The starting design was a 90-residue helical minibinder directed at an AlpA family phage regulatory protein from Ottowia beijingensis. It had no well-defined position on the target. Every structure and binding effect described here was computed, and none was measured.

Target sequence: MALEPQDGGYKTSQSALARHLRLKEVTALVRMSPSTVWRKVKDRSFVQPIKLSARITVWSSAEIERWLEAKEGGR

Starting binder sequence: SRAAAQFAYDMAVSQSQFLEDELPSKDAERARKAVEREFARAEGEAERLIRKAIKTIRRLARIAKKKSPRLHRLVMDIYNDLRDLLREVQ

Co-folded model of the target and the binder:
Amino acid sequence: MALEPQDGGYKTSQSALARHLRLKEVTALVRMSPSTVWRKVKDRSFVQPIKLSARITVWSSAEIERWLEAKEGGR
Amino acid sequence: SRAAAQFAYDMAVSQSQFLEDELPSKDAERARKAVEREFARAEGEAERLIRKAIKTIRRLARIAKKKSPRLHRLVMDIYNDLRDLLREVQ
Repeated sequence: MALEPQDGGYKTSQSALARHLRLKEVTALVRMSPSTVWRKVKDRSFVQPIKLSARITVWSSAEIERWLEAKEGGR
Repeated sequence: SRAAAQFAYDMAVSQSQFLEDELPSKDAERARKAVEREFARAEGEAERLIRKAIKTIRRLARIAKKKSPRLHRLVMDIYNDLRDLLREVQ
């Protein structure tokens, strides 16, 4: 979204940005072990990660939240 | 295959970073860097890369055993995951 000079506000980009989580943050949020997270990624039953660089793999916090909501609703 | 090798690398590096946070030490840092370096050198050789990661993780298991049963279990889970991936690429 390009928000040049609208009502003088500049707040859309920061409030709309999804944060990216590393494995430690993901495991804490979803209460799964690192092994379980990667097993479910392999099985495609969990959020697929994003590779930011050769050494950095992250998950979208928005996608994790959606996964949690779907899991709770579909219990 | 190349896709299997990439998945194994991403998993090994990500989990090595996780272990470094849980067991901050020069040994854990050295292990993470060794995993990262091995993939840069052994491009396209999934079996070799997984074997090197297994060797590195096994060293961390010995260190974690001295620290706590929880850390030891975490490291052994990662070790077993890597053993399973090795079977898939052999």

Each variant was built on, and compared with, the best design so far, termed the incumbent. All substitutions were in the binder.

## Variant 1

Q6->M + E88->A was scored as a predicted loss. The pair replaced an amide in helix 1 with a hydrophobic side chain and removed a negative charge from helix 4. Neither this variant nor the starting design could be placed reliably on the target, so contacts offered no explanation. The starting design remained the incumbent.

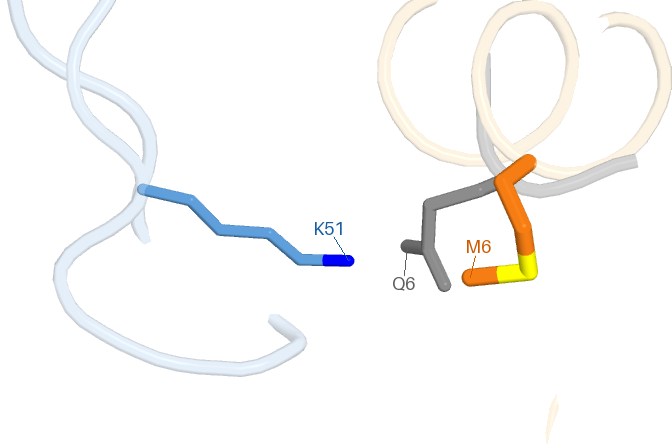
Q6->M beside target K51, with the old side chain in gray, the new one in orange and the target in blue. Each close-up shows one of several predicted models, with close polar atoms joined by dashes; the text follows the consensus of the predictions, so the two can differ.

## Variant 2

The V13->I + L85->N variant gained predicted affinity and became the incumbent. The binder now had a defined placement. In helix 4, N85 formed a hydrogen bond to target K42, which leucine's side chain cannot do, while I13 in helix 1 only grazed target R55. The hydrogen bond may have helped locate the binder, but the two substitutions were not separated.

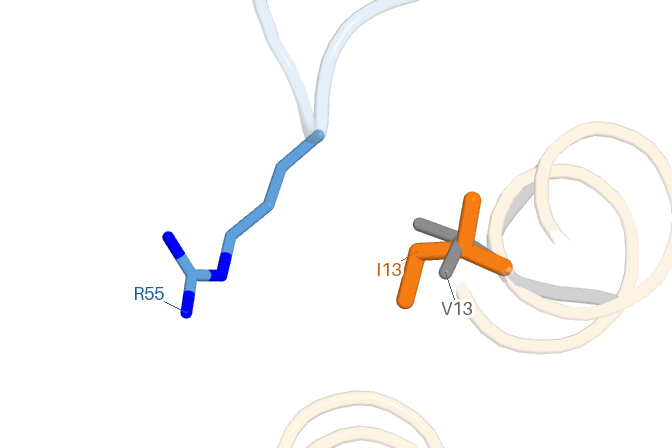
V13->I, shown with target R55.

## Variant 3

Relative to the incumbent, D10->E + M11->N sharply lowered predicted affinity. In helix 1, D10 had lain against target W38 and K51, forming a salt bridge with the lysine, and M11 had also rested on W38. The variant lost its defined placement. Glutamate kept the charge but extended its reach, and asparagine offered less nonpolar surface to the tryptophan; either could have disturbed the fit.

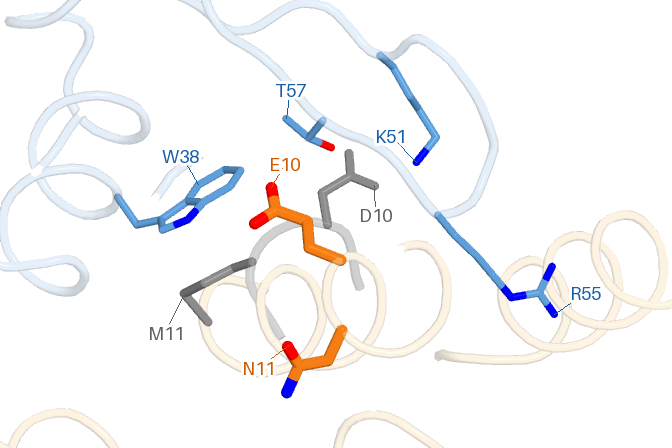
D10->E + M11->N overlaid on the earlier design's pose, with target W38, K51, R55 and T57.

## Variant 4

For F7->I + E22->Y, the computed verdict was a large loss. Both positions lay in helix 1, where F7 had contacted target W38 and K42 and binder E22 had paired with target K24. No reliable binding mode remained. The variant gave up both a flat ring suited to tryptophan and a complementary charge, and their costs could not be told apart.

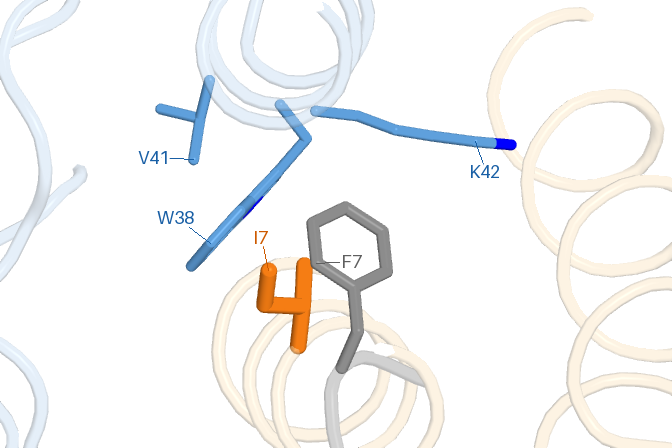
F7->I, shown with target W38, V41 and K42.

## Variant 5

The F18->D + L74->K variant lost much of its predicted affinity. F18 in helix 1 had covered a patch formed by target L23, K24, T27 and P34, and L74 in helix 4 had met the same proline. With both replaced, the binder's position became uncertain. Charged groups are costly to remove from water and were probably poor partners for this largely nonpolar surface.

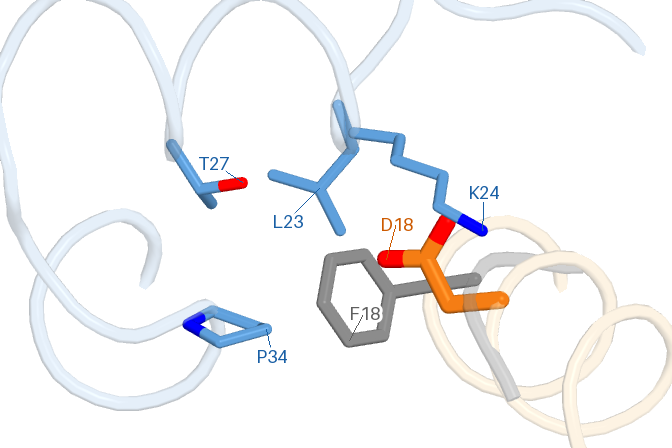
F18->D, shown with target L23, K24, T27 and P34.

## Variant 6

Against the same incumbent, Q17->L + F18->E greatly reduced predicted affinity and left no settled arrangement. Q17 in helix 1 had hydrogen-bonded to the backbone of target R55, a role unavailable to leucine. Glutamate at binder position 18 could in principle have paired with target K24, but any such attraction apparently failed to offset the combined loss of the ring and the hydrogen bond.

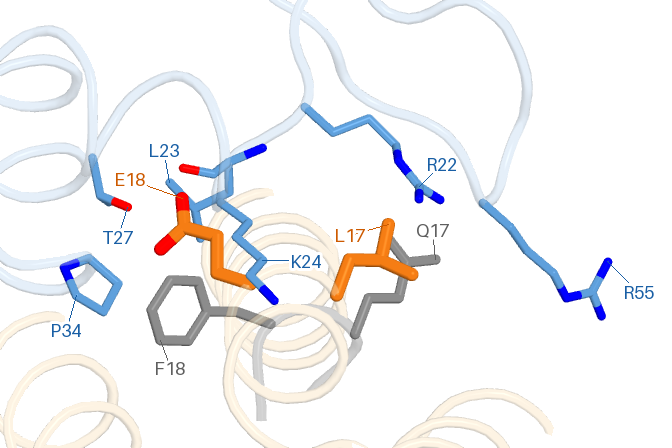
Q17->L + F18->E overlaid on the earlier design's pose, with target R22, L23, K24, T27, P34 and R55.

## Variant 7

F18->I + E22->R was scored as a large predicted loss, and the complex was poorly defined. Isoleucine kept binder position 18 hydrophobic but lacked the broad face that had spanned target L23, K24, T27 and P34. Arginine replaced the acidic partner of target K24 with a like charge. Poorer shape matching, repulsion or both could have been responsible.

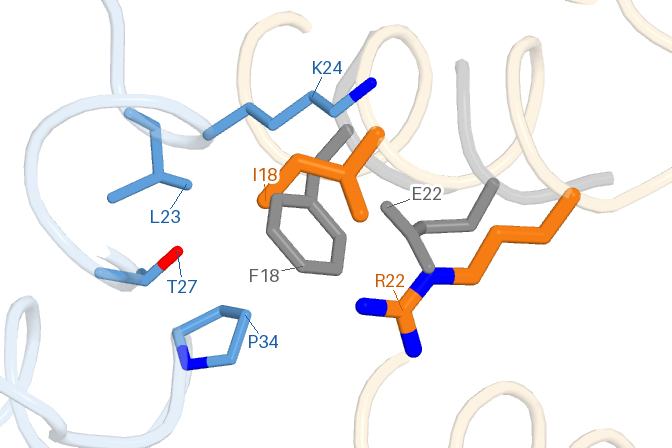
F18->I, shown with target L23, K24, T27 and P34.

## Variant 8

The Q15->L variant suffered a steep fall in predicted affinity. Q15 in helix 1 had rested against target W38, and this single substitution was enough to unsettle the whole binding mode. Greater hydrophobicity beside a tryptophan was therefore not automatically favorable. The site may have needed glutamine's unbranched stem or its polar tip, though the contacts did not show which.

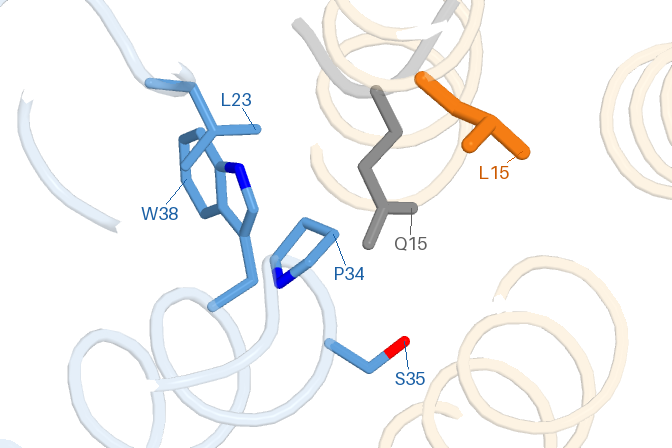
Q15->L overlaid on the earlier design's pose, with target L23, P34, S35 and W38.

## Variant 9

With the incumbent as baseline, Y9->W + F18->H lowered predicted affinity by a wide margin. Y9 in helix 1 had only brushed target K51, A54 and R55, whereas F18 had been well seated. The variant could not be positioned with confidence. Histidine's smaller, more polar ring may have covered the patch at target L23 and P34 poorly, although the bulkier W9 could also have interfered.

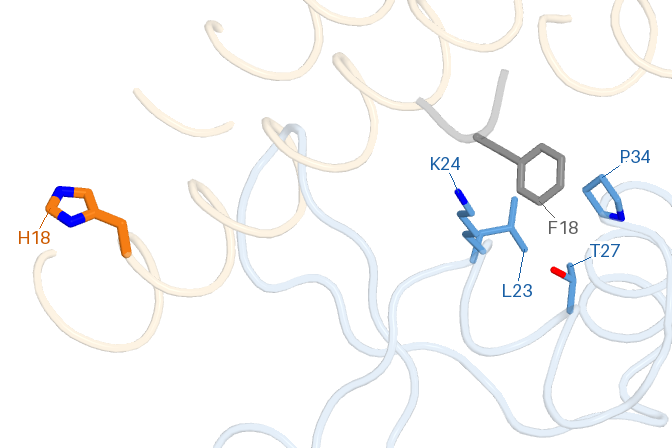
F18->H overlaid on the earlier design's pose, with target L23, K24, T27 and P34.

## Variant 10

For F7->L, the predicted verdict was a loss. The binder stayed docked and L7 still met target W38, but phenylalanine's contact with target K42 disappeared. This isolated substitution suggested that hydrophobicity alone was insufficient at binder position 7: the longer, flatter ring could reach both the tryptophan and the lysine.

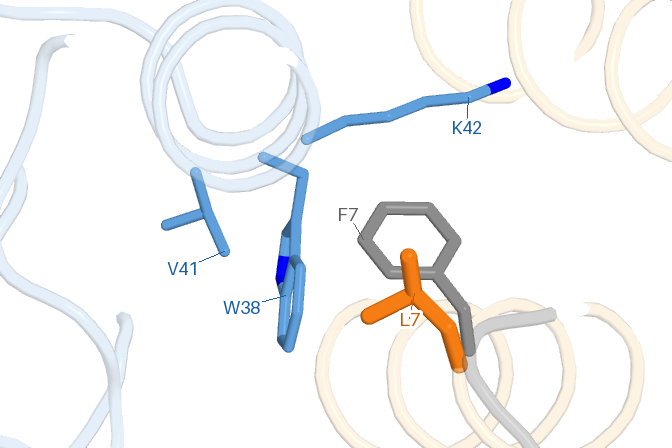
F7->L, shown with target W38, V41 and K42.

## Variant 11

The S16->L + F18->Y variant gained predicted affinity and replaced the incumbent. Y18 preserved the ring's contacts with target L23, K24, T27 and P34. Binder position 16 had no persistent target contact before or after, although leucine generally favors helices more than serine does. Elsewhere, binder Q15 gained contact with target P34, and a backbone hydrogen bond between binder D77 and target S35 was lost. Neither substitution could be credited alone.

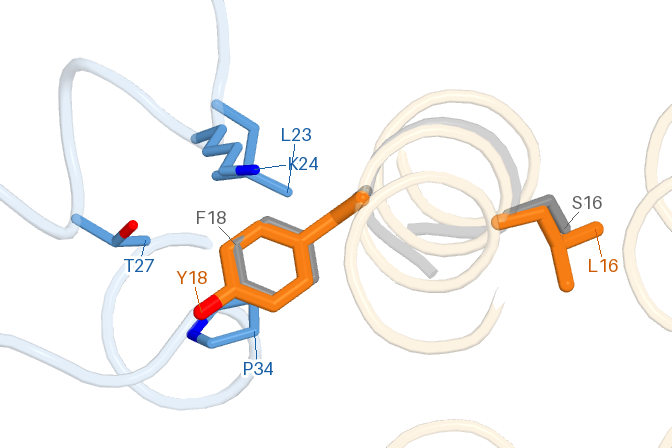
F18->Y and S16->L, shown with target L23, K24, T27 and P34.

## Variant 12

Compared with the new incumbent, E43->G raised predicted affinity substantially and was carried forward. Binder position 43 lay in a loop and made no lasting target contact as either residue, so the contacts did not explain the gain. Glycine permits backbone angles that other residues disfavor and may have eased the turn between helices 2 and 3.

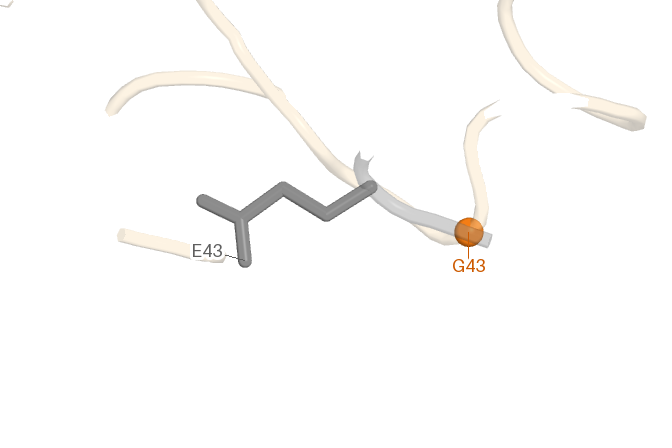
E43->G, with no target residue close enough to be drawn.

## Variant 13

E36->R + D81->S was scored as neutral for predicted binding and was not retained. In helix 2, R36 still lay against target R55, but a like-charge approach replaced the salt bridge. In helix 4, S81 barely reached target S35, to which D81 had hydrogen-bonded. Binder Q17 also lost its bond to the target R55 backbone.

New hydrogen bonds may have compensated. Binder Q15 bonded to the backbone of target S35, and binder D77 exchanged its packing against S35 for bonds to target S33 and S35.

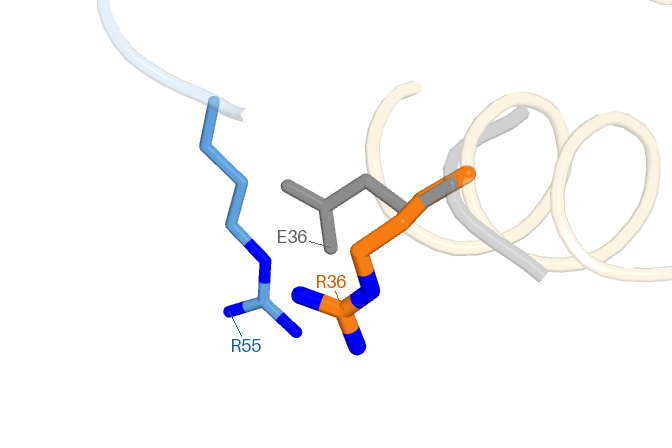
E36->R, shown with target R55.

## Variant 14

The L49->F + E88->D variant gained predicted affinity and became the incumbent. D88 in helix 4 kept the salt bridge to target K42 with a shorter side chain, while position 49 in helix 3 made no sustained target contact as either residue. Binder R32 came close to the similarly charged target R55. These contacts did not account for the gain, which might have reflected salt-bridge geometry or packing within the binder.

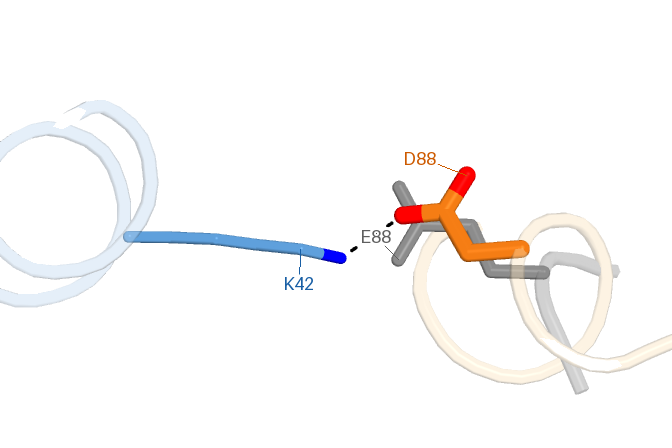
E88->D, shown with target K42.

## Variant 15

Relative to that incumbent, F7->Y + D10->H lowered predicted affinity. Y7 kept the contacts with target W38 and K42 and added a hydrogen bond to the W38 backbone. H10 lay against target K51 and A54 but lacked aspartate's salt bridge, and binder S14 lost contact with target L23. The missing charge pair was a plausible cause, though a cost from tyrosine could not be excluded.

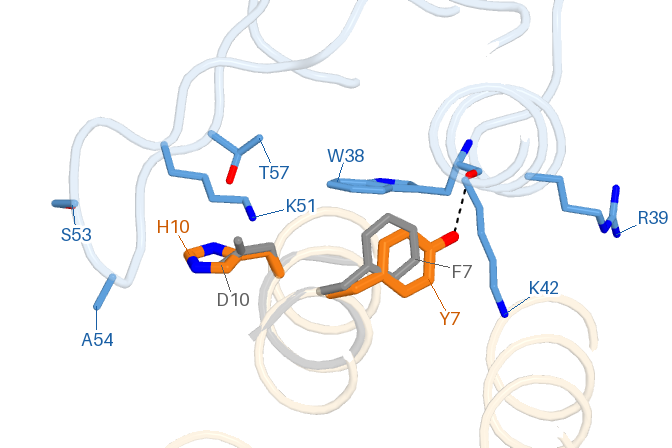
F7->Y + D10->H, shown with target W38, R39, K42, K51, S53, A54 and T57.

## Variant 16

For E36->Y + N85->T, the computed verdict was neutral, and the incumbent stood. Y36 rested on target R55 without a salt bridge, and T85 only skimmed target K42, losing asparagine's hydrogen bond. Three contacts appeared along helix 1 and may have offset these losses: Q6 met target K51, Y9 hydrogen-bonded to the backbone of target A54, and E22 formed a salt bridge with target K24.

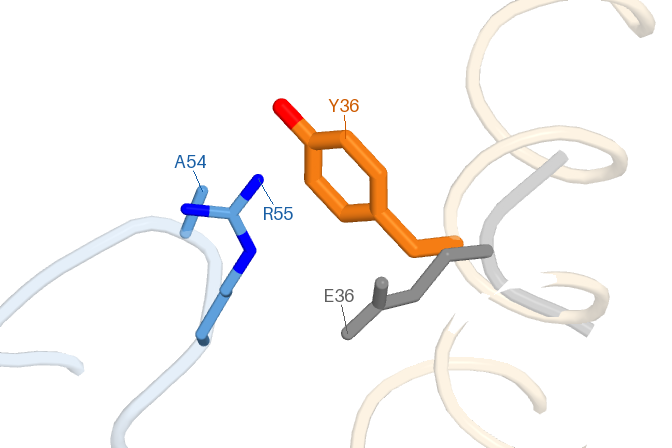
E36->Y, shown with target A54 and R55.

## Variant 17

The D77->L + D81->L variant lost predicted affinity. Both helix 4 aspartates had faced target S35, D77 lying against it and D81 forming a hydrogen bond. L77 scarcely reached the serine, and L81 contacted it without the bond. Because D81->S had been tolerated in another pair, aspartate itself was probably less important than keeping some polar partner near the serine's hydroxyl.

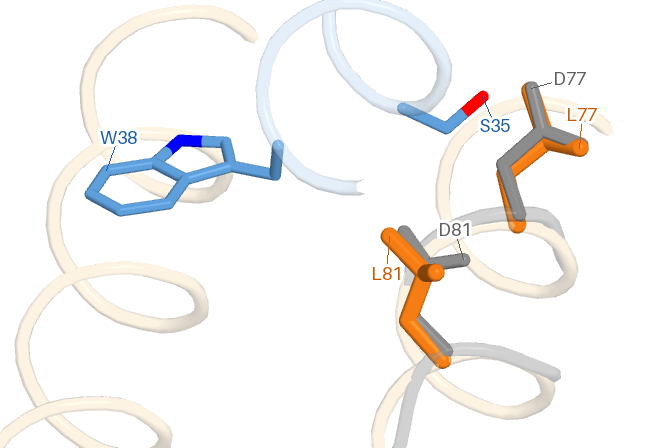
D77->L + D81->L, shown with target S35 and W38.

## Variant 18

With the incumbent as baseline, Y18->F + K55->P left predicted affinity about unchanged and was not adopted. F18 kept the contacts with target K24 and P34 but lost that with T27. Binder position 55, in helix 3, had no regular target contact, and proline's tendency to disrupt helices produced no evident net penalty. The result suggested that the ring at binder position 18 mattered more than its hydroxyl.

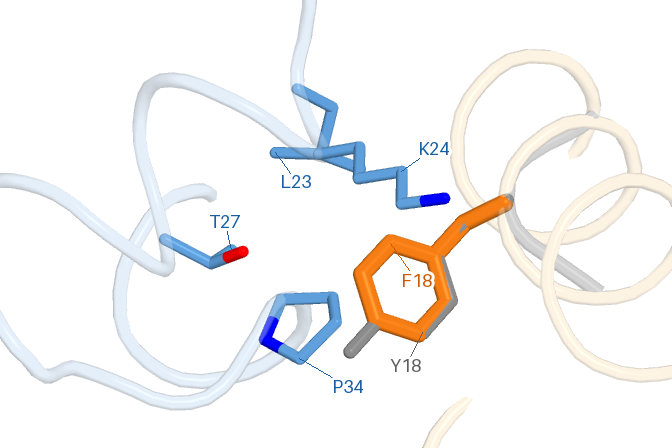
Y18->F, shown with target L23, K24, T27 and P34.

## Final design

The best design was variant 14, which carried V13->I + S16->L + F18->Y + E43->G + L49->F + L85->N + E88->D. Its predicted binding was far better than that of the starting design, and its interface was modelled with confidence.

Final binder sequence: SRAAAQFAYDMAISQLQYLEDELPSKDAERARKAVEREFARAGGEAERFIRKAIKTIRRLARIAKKKSPRLHRLVMDIYNDLRDNLRDVQ

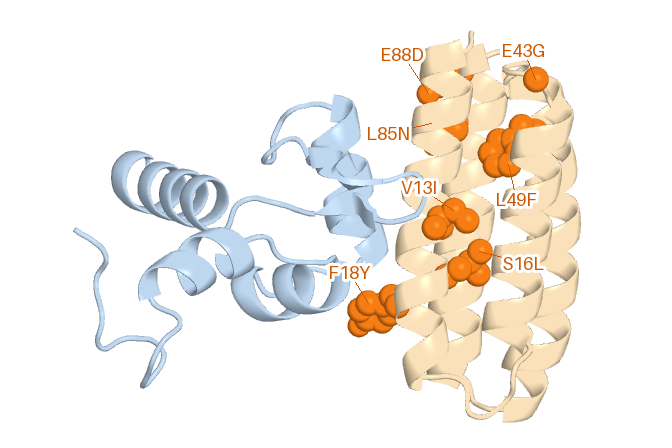
The final complex, with the target in pale blue, the binder in pale orange and side chains that differ from the start as orange spheres.

## What the predictions favored

Binder helix 1 carried most of the interface. F7, M11, S14 and Q15 surrounded target W38, with S14 also hydrogen-bonding to it. The predictions favored phenylalanine at binder position 7, glutamine at 15, and phenylalanine or tyrosine at 18, over target K24 and P34. Leucine was unfavorable on its own at both 7 and 15. Every variant with an acidic, aliphatic or histidine residue at 18 fared much worse, although each carried a second substitution.

Around this core, the favored design met the target's basic residues with acids: binder D10 with K51, D21 with K24, E36 with R55 and D88 with K42. Both variants that replaced D10 lost predicted affinity, again in paired substitutions. Binder Q17, D81 and N85 added hydrogen bonds to the target's R55 backbone, S35 and K42, respectively, though these bonds and the E36 salt bridge could be lost without net cost when other contacts formed. Away from the interface, glycine was strongly favored over glutamate at binder loop position 43.

Overall, the predictions favored closely fitted aromatic rings bordered by acidic and polar side chains. They argued against shrinking those rings, placing charges against target P34, or making both binder positions facing target S35 hydrophobic.